Reshaping a nanobody against the CRISPR protein Csm2

A phenylalanine stood out from the helical surface of the target, the CRISPR system Cms protein Csm2. With a neighbouring tyrosine and two alanines, it formed a largely nonpolar patch bordered by charged side chains.

The target sequence was: MKQRKERLPGKESHQKLSQEDVVKWVREGPNTELIDKVNEFSEDLKRKNLATSQIRQVFTRLKAIEAKGYSKEIRIEFLMLKPHLAYAAGRHPNIKPLKQIIDYGIDEVVQGDEDGEQPRFKNFCKLFEAILAYHRFHGGR

The binder, a nanobody (VHH), started as: QLQLVESGGGLVQAGGSMRLSCAASRNTFFSPYGWHRQAPGKQRELVAKIFLRNTSYADSVKGRFTISRDNTKNTVYLQMNSLKVEDTAVYYCAADNRTRDSNYWGQGTQVTVSS

Backbone model:
Amino acid sequence: MKQRKERLPGKESHQKLSQEDVVKWVREGPNTELIDKVNEFSEDLKRKNLATSQIRQVFTRLKAIEAKGYSKEIRIEFLMLKPHLAYAAGRHPNIKPLKQIIDYGIDEVVQGDEDGEQPRFKNFCKLFEAILAYHRFHGGR
Amino acid sequence: QLQLVESGGGLVQAGGSMRLSCAASRNTFFSPYGWHRQAPGKQRELVAKIFLRNTSYADSVKGRFTISRDNTKNTVYLQMNSLKVEDTAVYYCAADNRTRDSNYWGQGTQVTVSS
């Protein structure tokens, strides 16, 4: 007779946004499970007192890149989001969870095949927009 | 510039139902929306909010009101059932201004619940 470890199905054990989840979103785009994980992640950012202006500053840089049209020529500007976030995280440790997620996303956009880089960039933009909107939905300031 | 136009308000008897609509002037898929209300002499209060598949309600309306969104029409709805006299207010649609710490607001629509 097997003794089964009693484990309630719980949001916390299966709903944390992971590197694997970010990779899947960037490659394939959002789905219901991934959206729910982003929702929880953004609520946690609000609980850690991340200010919306910190997210919007980085997001504004991303939107400027998007407006130019993503290409190999502007890949360096996109990669520069990483050191910008690192600098901000050095001043404000509550940014570190966001920095980690964004770094995973940036790396996945640029690592894959060239034909898929632009679609992956578009999916990354959707991820960042969802984080910002959910942070605001949860009352983030 | 985003413009919001509410409609569907009016007079209804207690226990009745009413649906409010909020038409947005452009596509705002990544903007959270909310319904707020202000009764005479009271502060404006959040009633319901929606973003993607997530919704939230004030305790006073939970189970009676339903917020929904039709992205093909750029319209947010508030279905109000089992209306009470206490629900009498001007109802305002709000959308998050993603570049500022503020909301876009509509002009409001009056809802009057008679006993």
């Amino acid at each position: 007779m097997k003794q089964r470890k009693e484990r309630l199905p719980g949001k916390e054990s299966h709903q944390k946004l992971s590197q694997e989840d970010v990779v899947k979103w960037v490659r394939e785009g959002p789905n219901t499970e991934l959206i729910d994980k982003v929702n929880e992640f953004s609520e946690d950012l609000k609980r850690k007192n991340l200010a919306t202006s910190q997210i919007r500053q980085v997001f504004t840089r991303l939107k400027a890149i998007e407006a130019k049209g993503y290409s190999k020529e502007i890949r360096i500007e996109f990669l520069m989001l990483k050191p910008h976030l690192a600098y901000a995280a050095g001043r404000h440790p509550n940014i570190k969870p966001l920095k980690q997620i964004i770094d995973y996303g940036i790396d996945e956009v640029v690592q894959g095949d060239e034909d898929g880089e632009q679609p992956r960039f578009k999916n990354f933009c959707k991820l960042f927009e969802a984080i910002l909107a959910y942070h605001r939905f949860h009352g983030g300031r | 510039q985003l413009q919001l136009v509410e409609s569907g308000g009016g007079l209804v008897q207690a226990g009745g139902s009413m649906r409010l609509s909020c038409a947005a002037s452009r596509n705002t898929f990544f903007s959270p929306y909310g319904w707020h209300r202000q009764a005479p002499g009271k502060q404006r209060e959040l009633v319901a909010k929606i973003f993607l598949r997530n919704t939230s309600y004030a305790d006073s309306v939970k189970g009676r009101f339903t917020i929904s969104r039709d992205n093909t029409k750029n319209t947010v709805y508030l279905q109000m059932n089992s209306l009470k006299v206490e629900d009498t207010a001007v109802y305002y649609c709000a959308a998050d201004n993603r570049t500022r710490d503020s909301n876009y607001w509509g002009q409001g629509t009056q809802v009057t619940v008679s006993s």

Every structure and binding outcome described here was computed, and none was measured. Residues were numbered sequentially along each chain, without an antibody numbering scheme. Each mutant was made from the template, meaning the best design up to that point, and all mutations were in the binder, whose three binding loops are called CDR1, CDR2 and CDR3.

The p.Lys49Tyr/p.Ser102Tyr mutant, set against the starting template, was predicted to bind far more weakly. In CDR2, Lys49 had lain against target Phe137 and hydrogen-bonded to its backbone, while in CDR3 the backbone of Ser102 had bonded to target Arg136. With the two tyrosines, the binder could not be placed reliably. Their rings may have been too bulky, although the effect of each could not be separated.

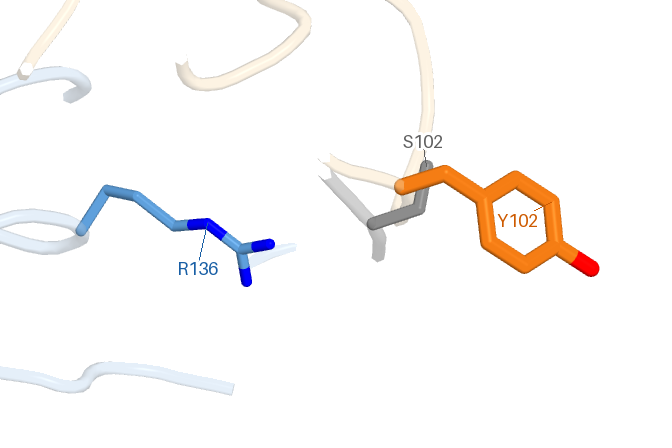
Binder p.Ser102Tyr is shown by target Arg136, with the mutant laid onto the template's pose, the old side chain in gray, the new one in orange and the target in blue. The close-ups each come from a single predicted structure, whose polar contacts are dashed; the discussion ignores those that don't recur across predictions.

Predicted engagement of the target by p.Phe30Leu/p.Arg53Lys waned. Phe30 in CDR1 had rested on target Lys126, Glu129 and Ala130, and the smaller leucine no longer reached Ala130. In CDR2, Lys53 preserved the arginine's salt bridge to target Asp36 but lost its contact with target Thr32. Either loss of packing could have contributed.

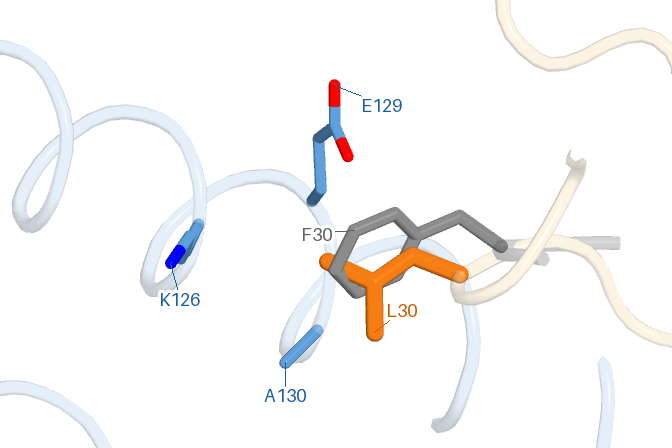
Binder p.Phe30Leu is shown with target Lys126, Glu129 and Ala130.

The p.Ser56Phe/p.Arg100Ile pair left the binder, as modelled, about as potent at binding as the template. Position 56 in CDR2 only grazed target Phe137, whether serine or phenylalanine. In CDR3, the backbone of Arg100 had hydrogen-bonded to target Arg56, whereas Ile100 made no lasting contact. That bond seemed dispensable in this setting, and neither mutation was kept.

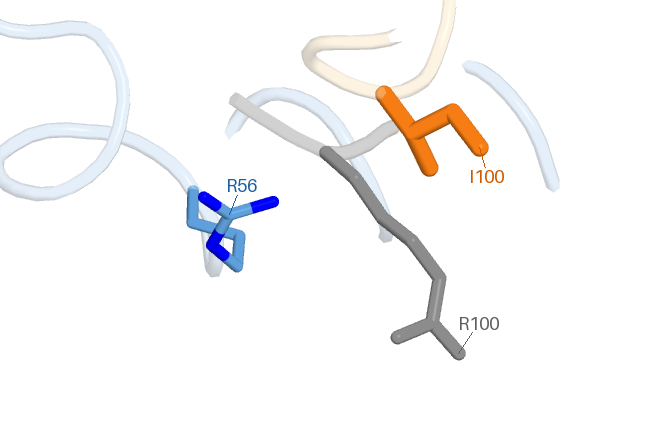
Binder p.Arg100Ile is shown with target Arg56.

With p.Arg53Tyr, expected binding was essentially untouched. The arginine's salt bridge to target Asp36 and contact with target Thr32 gave way to a tyrosine lying against target Ile35. Nonpolar packing plausibly made up for the lost charge pair, suggesting that this spot could be satisfied in more than one way. The template retained its arginine.

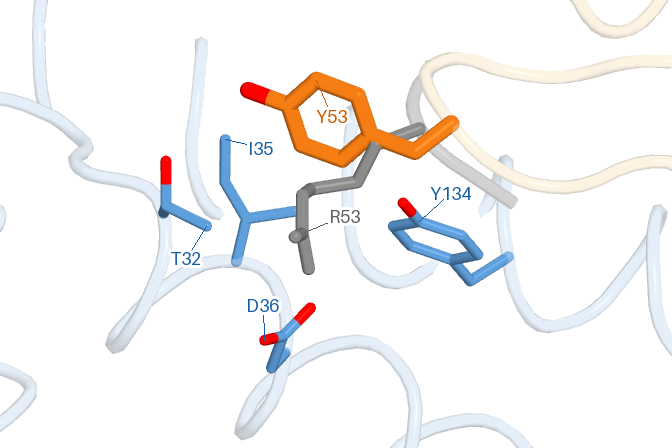
Binder p.Arg53Tyr is shown among target Thr32, Ile35, Asp36 and Tyr134.

The p.Phe30Leu/p.Asp101Asn mutant and the template were predicted to bind about equally. Leu30 again fell short of target Ala130. In CDR3, Asp101 had formed salt bridges with target Arg136 and Arg141, and the neutral asparagine instead hydrogen-bonded to target Thr52 and Arg136. Binder Asn103 also gained a bond to Arg136. These new bonds may have offset the losses, but the mutant was not adopted.

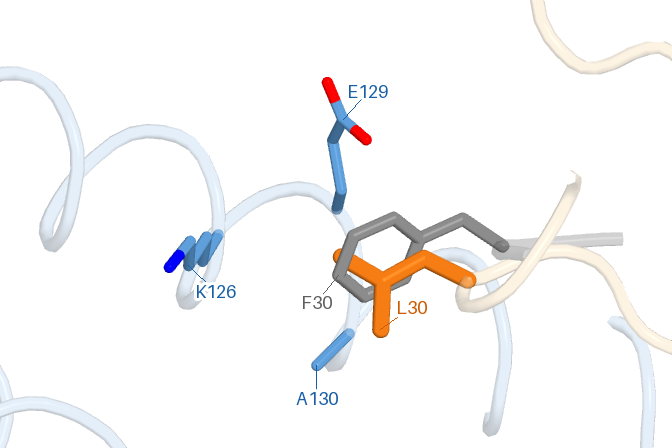
Target Lys126, Glu129 and Ala130 are drawn around binder p.Phe30Leu.

Modelled engagement by p.Ser102Trp waned sharply. The serine had bonded to target Arg136 through its backbone, which tryptophan could in principle also do, yet no dependable binding arrangement emerged. Together with the earlier tyrosine, this suggested that position 102 had little room for a large ring. A residue that binds through its backbone can still have limits on its side chain.

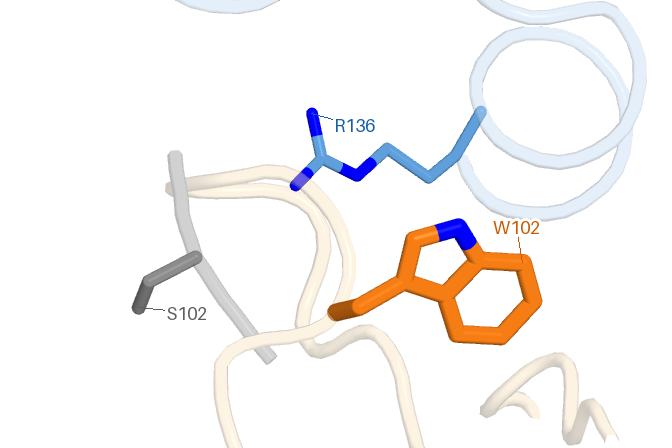
Binder p.Ser102Trp is shown by target Arg136, with the mutant laid onto the template's pose.

The p.Phe51Tyr/p.Arg53Gly/p.Arg100Gly combination rendered the binder far less potent in predicted binding, and its position on the target became uncertain. Phe51 in CDR2 had sat on the nonpolar patch of target Ala133, Tyr134 and Phe137, where an added hydroxyl might have been costly to bury. The glycines replaced residues that had contacted target Asp36 and Arg56, and may also have loosened their loops. No single mutation could be blamed.

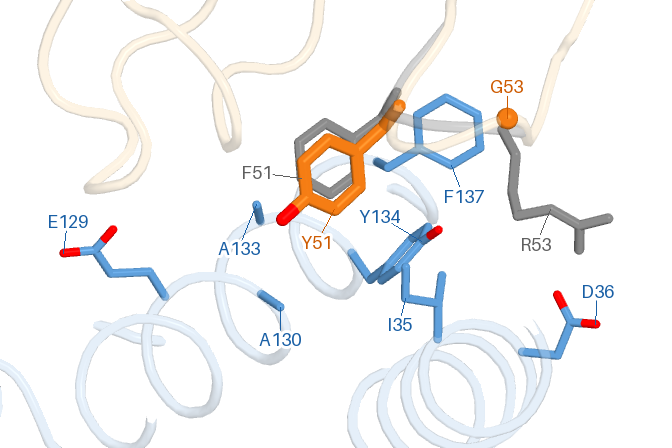
Binder p.Phe51Tyr/p.Arg53Gly is shown with target residues including Asp36, Ala133, Tyr134 and Phe137.

With p.Asn54Val, expected binding was severely compromised. Asn54 in CDR2 had hydrogen-bonded to target Asn39 and Tyr134 while nestling against Tyr134 and Phe137, and the mutant gave no trustworthy model of the complex. A valine side chain cannot form hydrogen bonds, and it branches close to the backbone, so either its chemistry or its shape may have been unsuitable here.

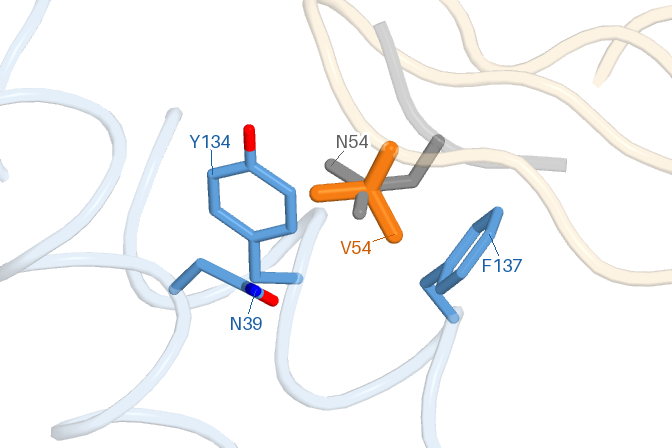
Binder p.Asn54Val is shown with target Asn39, Tyr134 and Phe137.

Compared with the template, the p.Lys49Val mutant was predicted to bind more weakly. Valine still touched target Phe137, but the hydrogen bond to that residue's backbone was gone. Lysine apparently did two jobs, with its long hydrocarbon stem supplying packing and its terminal amine supplying the bond. A short nonpolar side chain could do only the first.

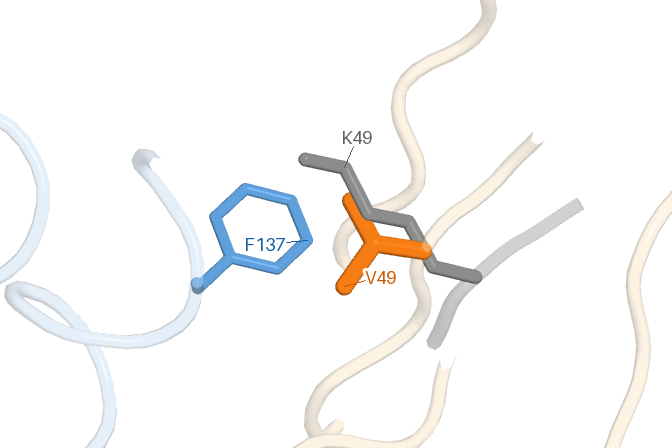
Binder p.Lys49Val is shown with target Phe137.

Computed engagement of the target by p.Thr55Ile declined. Thr55 in CDR2 had only brushed target Phe137, yet with isoleucine the binder's placement was no longer secure. So light a contact did not explain the result. The starting design remained the template.

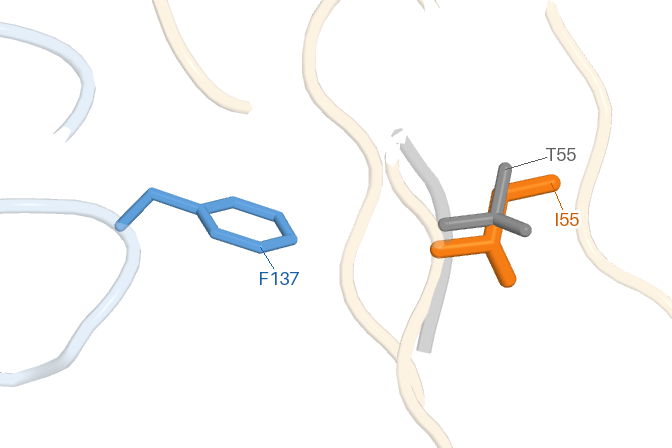
Binder p.Thr55Ile is shown with target Phe137.

The p.Phe51Leu mutation made the binder, as modelled, more potent at binding, and this mutant became the template. Leucine touched the same target residues as phenylalanine had, namely Ala133, Tyr134 and Phe137, while binder Asn54 lost its hydrogen bond to target Asn39. The contacts alone did not account for the gain. One possibility was that a smaller, more adaptable nonpolar side chain fitted more comfortably beside the two target rings.

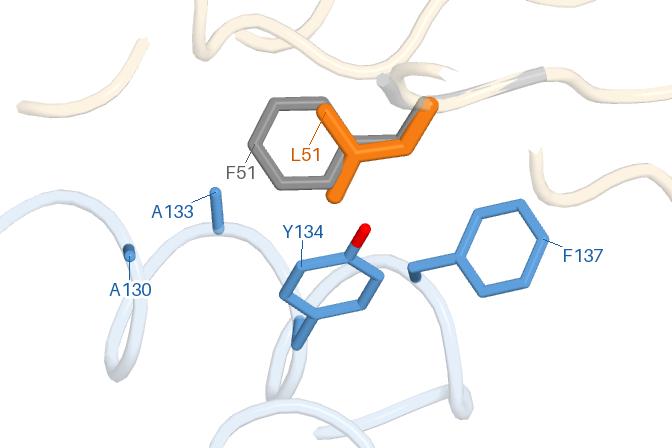
Binder p.Phe51Leu is shown with target Ala130, Ala133, Tyr134 and Phe137.

When p.Leu52Ile/p.Arg53Thr was added to this new template, expected binding was badly compromised. Leu52 in CDR2 had lain against target Ile35 and Tyr134, and Arg53 had paired with target Asp36. The mutant had no well-defined position on the target. Beyond removing the charge, the pair put two side chains that branch near the backbone next to each other, which might have strained the loop.

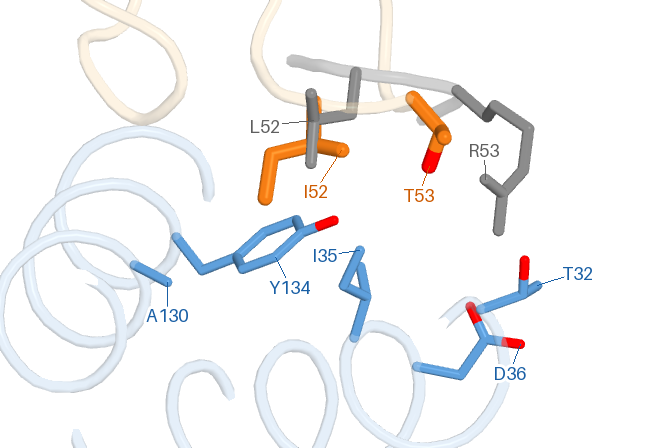
Binder p.Leu52Ile/p.Arg53Thr is shown with target Thr32, Ile35, Asp36, Ala130 and Tyr134.

The p.Arg53Ser/p.Asp96Glu/p.Thr99Asp mutant was predicted to bind far more weakly than the template, and its contacts could not be assigned reliably. Serine removed the charge facing target Asp36. In CDR3, glutamate lengthened the side chain that had formed a salt bridge with target Arg136, and aspartate put a charge where Thr99 had only skimmed target Arg56. Acidic residues near arginines might look attractive, but salt bridges also depend on reach and geometry. Any of the three mutations could have been responsible.

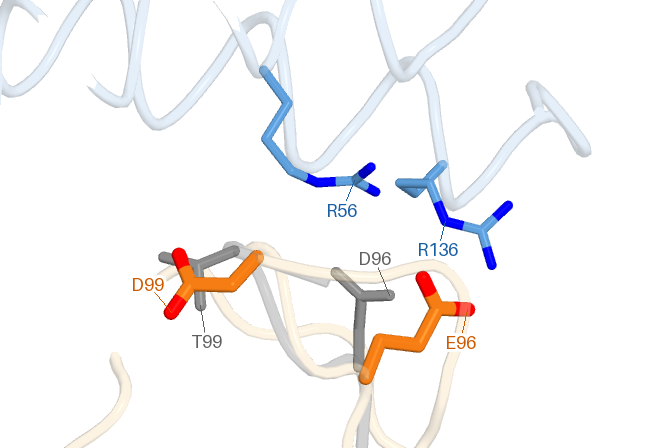
Binder p.Asp96Glu/p.Thr99Asp is shown with target Arg56 and Arg136.

Predicted engagement by p.Leu51Gly fell steeply, and no convincing complex was found. Glycine removed the side chain that had covered target Ala133, Tyr134 and Phe137, and gave the backbone more freedom. The earlier gain from shrinking this residue therefore had a limit: position 51 seemed to need enough nonpolar bulk to cover the patch.

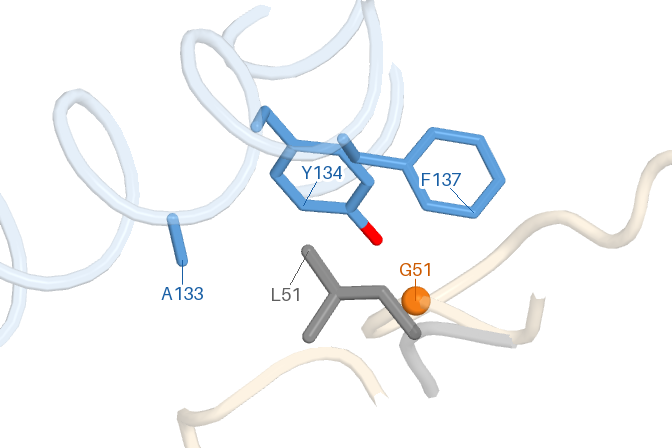
Binder p.Leu51Gly is shown by target Ala133, Tyr134 and Phe137, with the mutant laid onto the template's pose.

The p.Lys49Leu/p.Thr55Ile pair rendered the binder much less potent in computed binding and left its placement unresolved. Like valine before it, leucine lacked the amine with which Lys49 had bonded to the backbone of target Phe137. Ile55, replacing a threonine at the fringe of that same residue, had already been unfavorable alone. The two penalties may have added together.

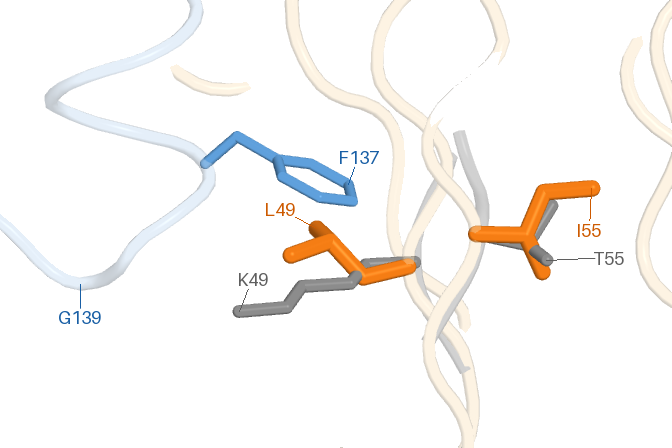
Binder p.Lys49Leu/p.Thr55Ile is shown by target Phe137 and Gly139, with the mutant laid onto the template's pose.

With p.Pro32Ile/p.Leu52Ile/p.Thr99Leu, expected binding improved, and all three mutations joined Leu51 in the template. In CDR1, Pro32 had touched target Ala133, whereas Ile32 lay against target Arg136 and Phe137. Ile52 kept the leucine's contacts with target Ile35 and Tyr134. Leu99, in place of a threonine that had hardly met the target, reached target Phe59, Glu129 and Leu132.

The binder also shifted on the site. Its Leu51 gained a backbone hydrogen bond to target Tyr134, its Arg53 met target Ile35, and its Asn54 bonded to target Asp36 while leaving Phe137. Target Arg136 lost its packing with binder Asp96 and its salt bridge with binder Asp101. Broader nonpolar contact plausibly outweighed those losses, though no mutation could be credited alone. Ile52 was evidently acceptable in this company, despite its earlier showing beside Thr53.

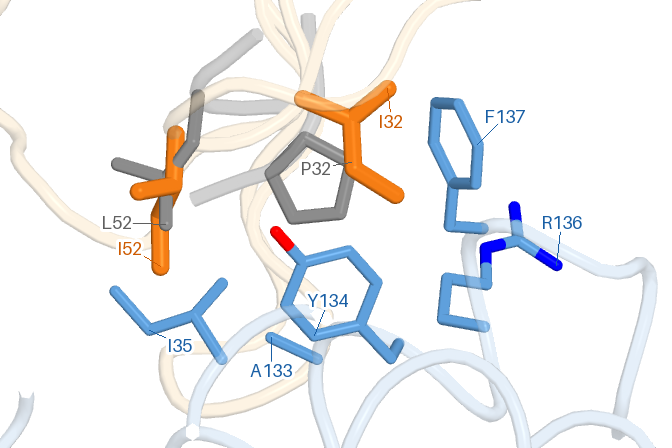
Binder p.Pro32Ile/p.Leu52Ile is shown with target Ile35, Ala133, Tyr134, Arg136 and Phe137.

Against that template, the p.Asn54Ala/p.Arg98Pro mutant was predicted to bind more tightly, and both mutations were kept. Arg98 in CDR3 had hydrogen-bonded to target Thr52 and to the backbone of target Gly140 and Arg141, but its positive charge had sat close to that of target Arg136. Proline instead rested on target Ala133 and Arg136 and made a backbone hydrogen bond to target Arg56. It may have both relieved repulsion and stiffened the loop.

Ala54 gave up the asparagine's hydrogen bonds to target Asp36 and Tyr134 and tucked against Tyr134 and Phe137. This hinted that valine's earlier difficulty had been one of shape, although the surroundings had since changed. Elsewhere, binder Phe30 left target Lys126, binder Leu99 left target Leu132, and binder Leu51 lost its backbone bond to target Tyr134. How the two mutations shared the gain remained unknown.

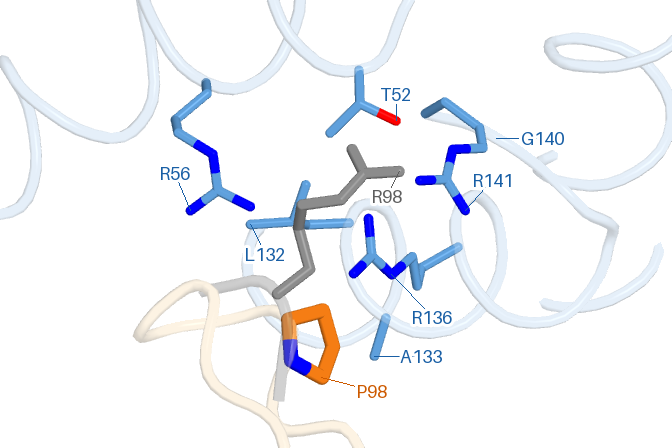
Binder p.Arg98Pro is shown with target residues including Thr52, Arg56, Ala133, Arg136 and Arg141.

That mutant was the best design overall, carrying p.Pro32Ile/p.Phe51Leu/p.Leu52Ile/p.Asn54Ala/p.Arg98Pro/p.Thr99Leu. It was predicted to bind far better than the starting nanobody, and its interface was modelled with confidence.

Its sequence was: QLQLVESGGGLVQAGGSMRLSCAASRNTFFSIYGWHRQAPGKQRELVAKILIRATSYADSVKGRFTISRDNTKNTVYLQMNSLKVEDTAVYYCAADNPLRDSNYWGQGTQVTVSS

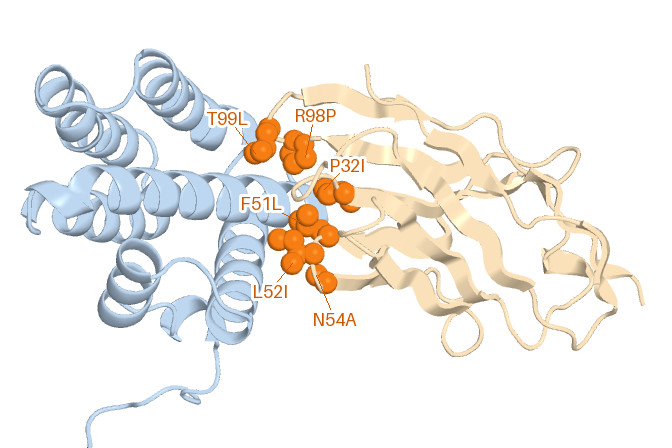
The whole final complex is shown with the target in pale blue, the binder in pale orange and the side chains that differ from the start as orange spheres.

Taken together, the predictions favored a binder that covered target Ala133, Tyr134 and Phe137 with nonpolar side chains of modest size. Leucine at binder position 51 had the clearest support, since it improved predicted binding alone. Binder Ile32, Ile52, Ala54 and Pro98 surrounded it, and Leu99 extended the contact to target Phe59, but these were favored only as parts of combinations. Binder Phe30 supplied a ring over target Glu129, Ala130 and Ala133.

Around this core, the favored design kept Lys49 for its bond to the backbone of target Phe137, acidic Asp96 and Asp101 against target Arg136, and Arg53 against target Asp36. Some of those charges were negotiable, as tyrosine served at position 53 and asparagine, within a pair, at 101. The predictions argued against glycine at 51, valine at 54, isoleucine at 55, large rings at 102 and the loss of lysine at 49. More tentatively, they favored keeping the binder's positive charges away from target Arg136.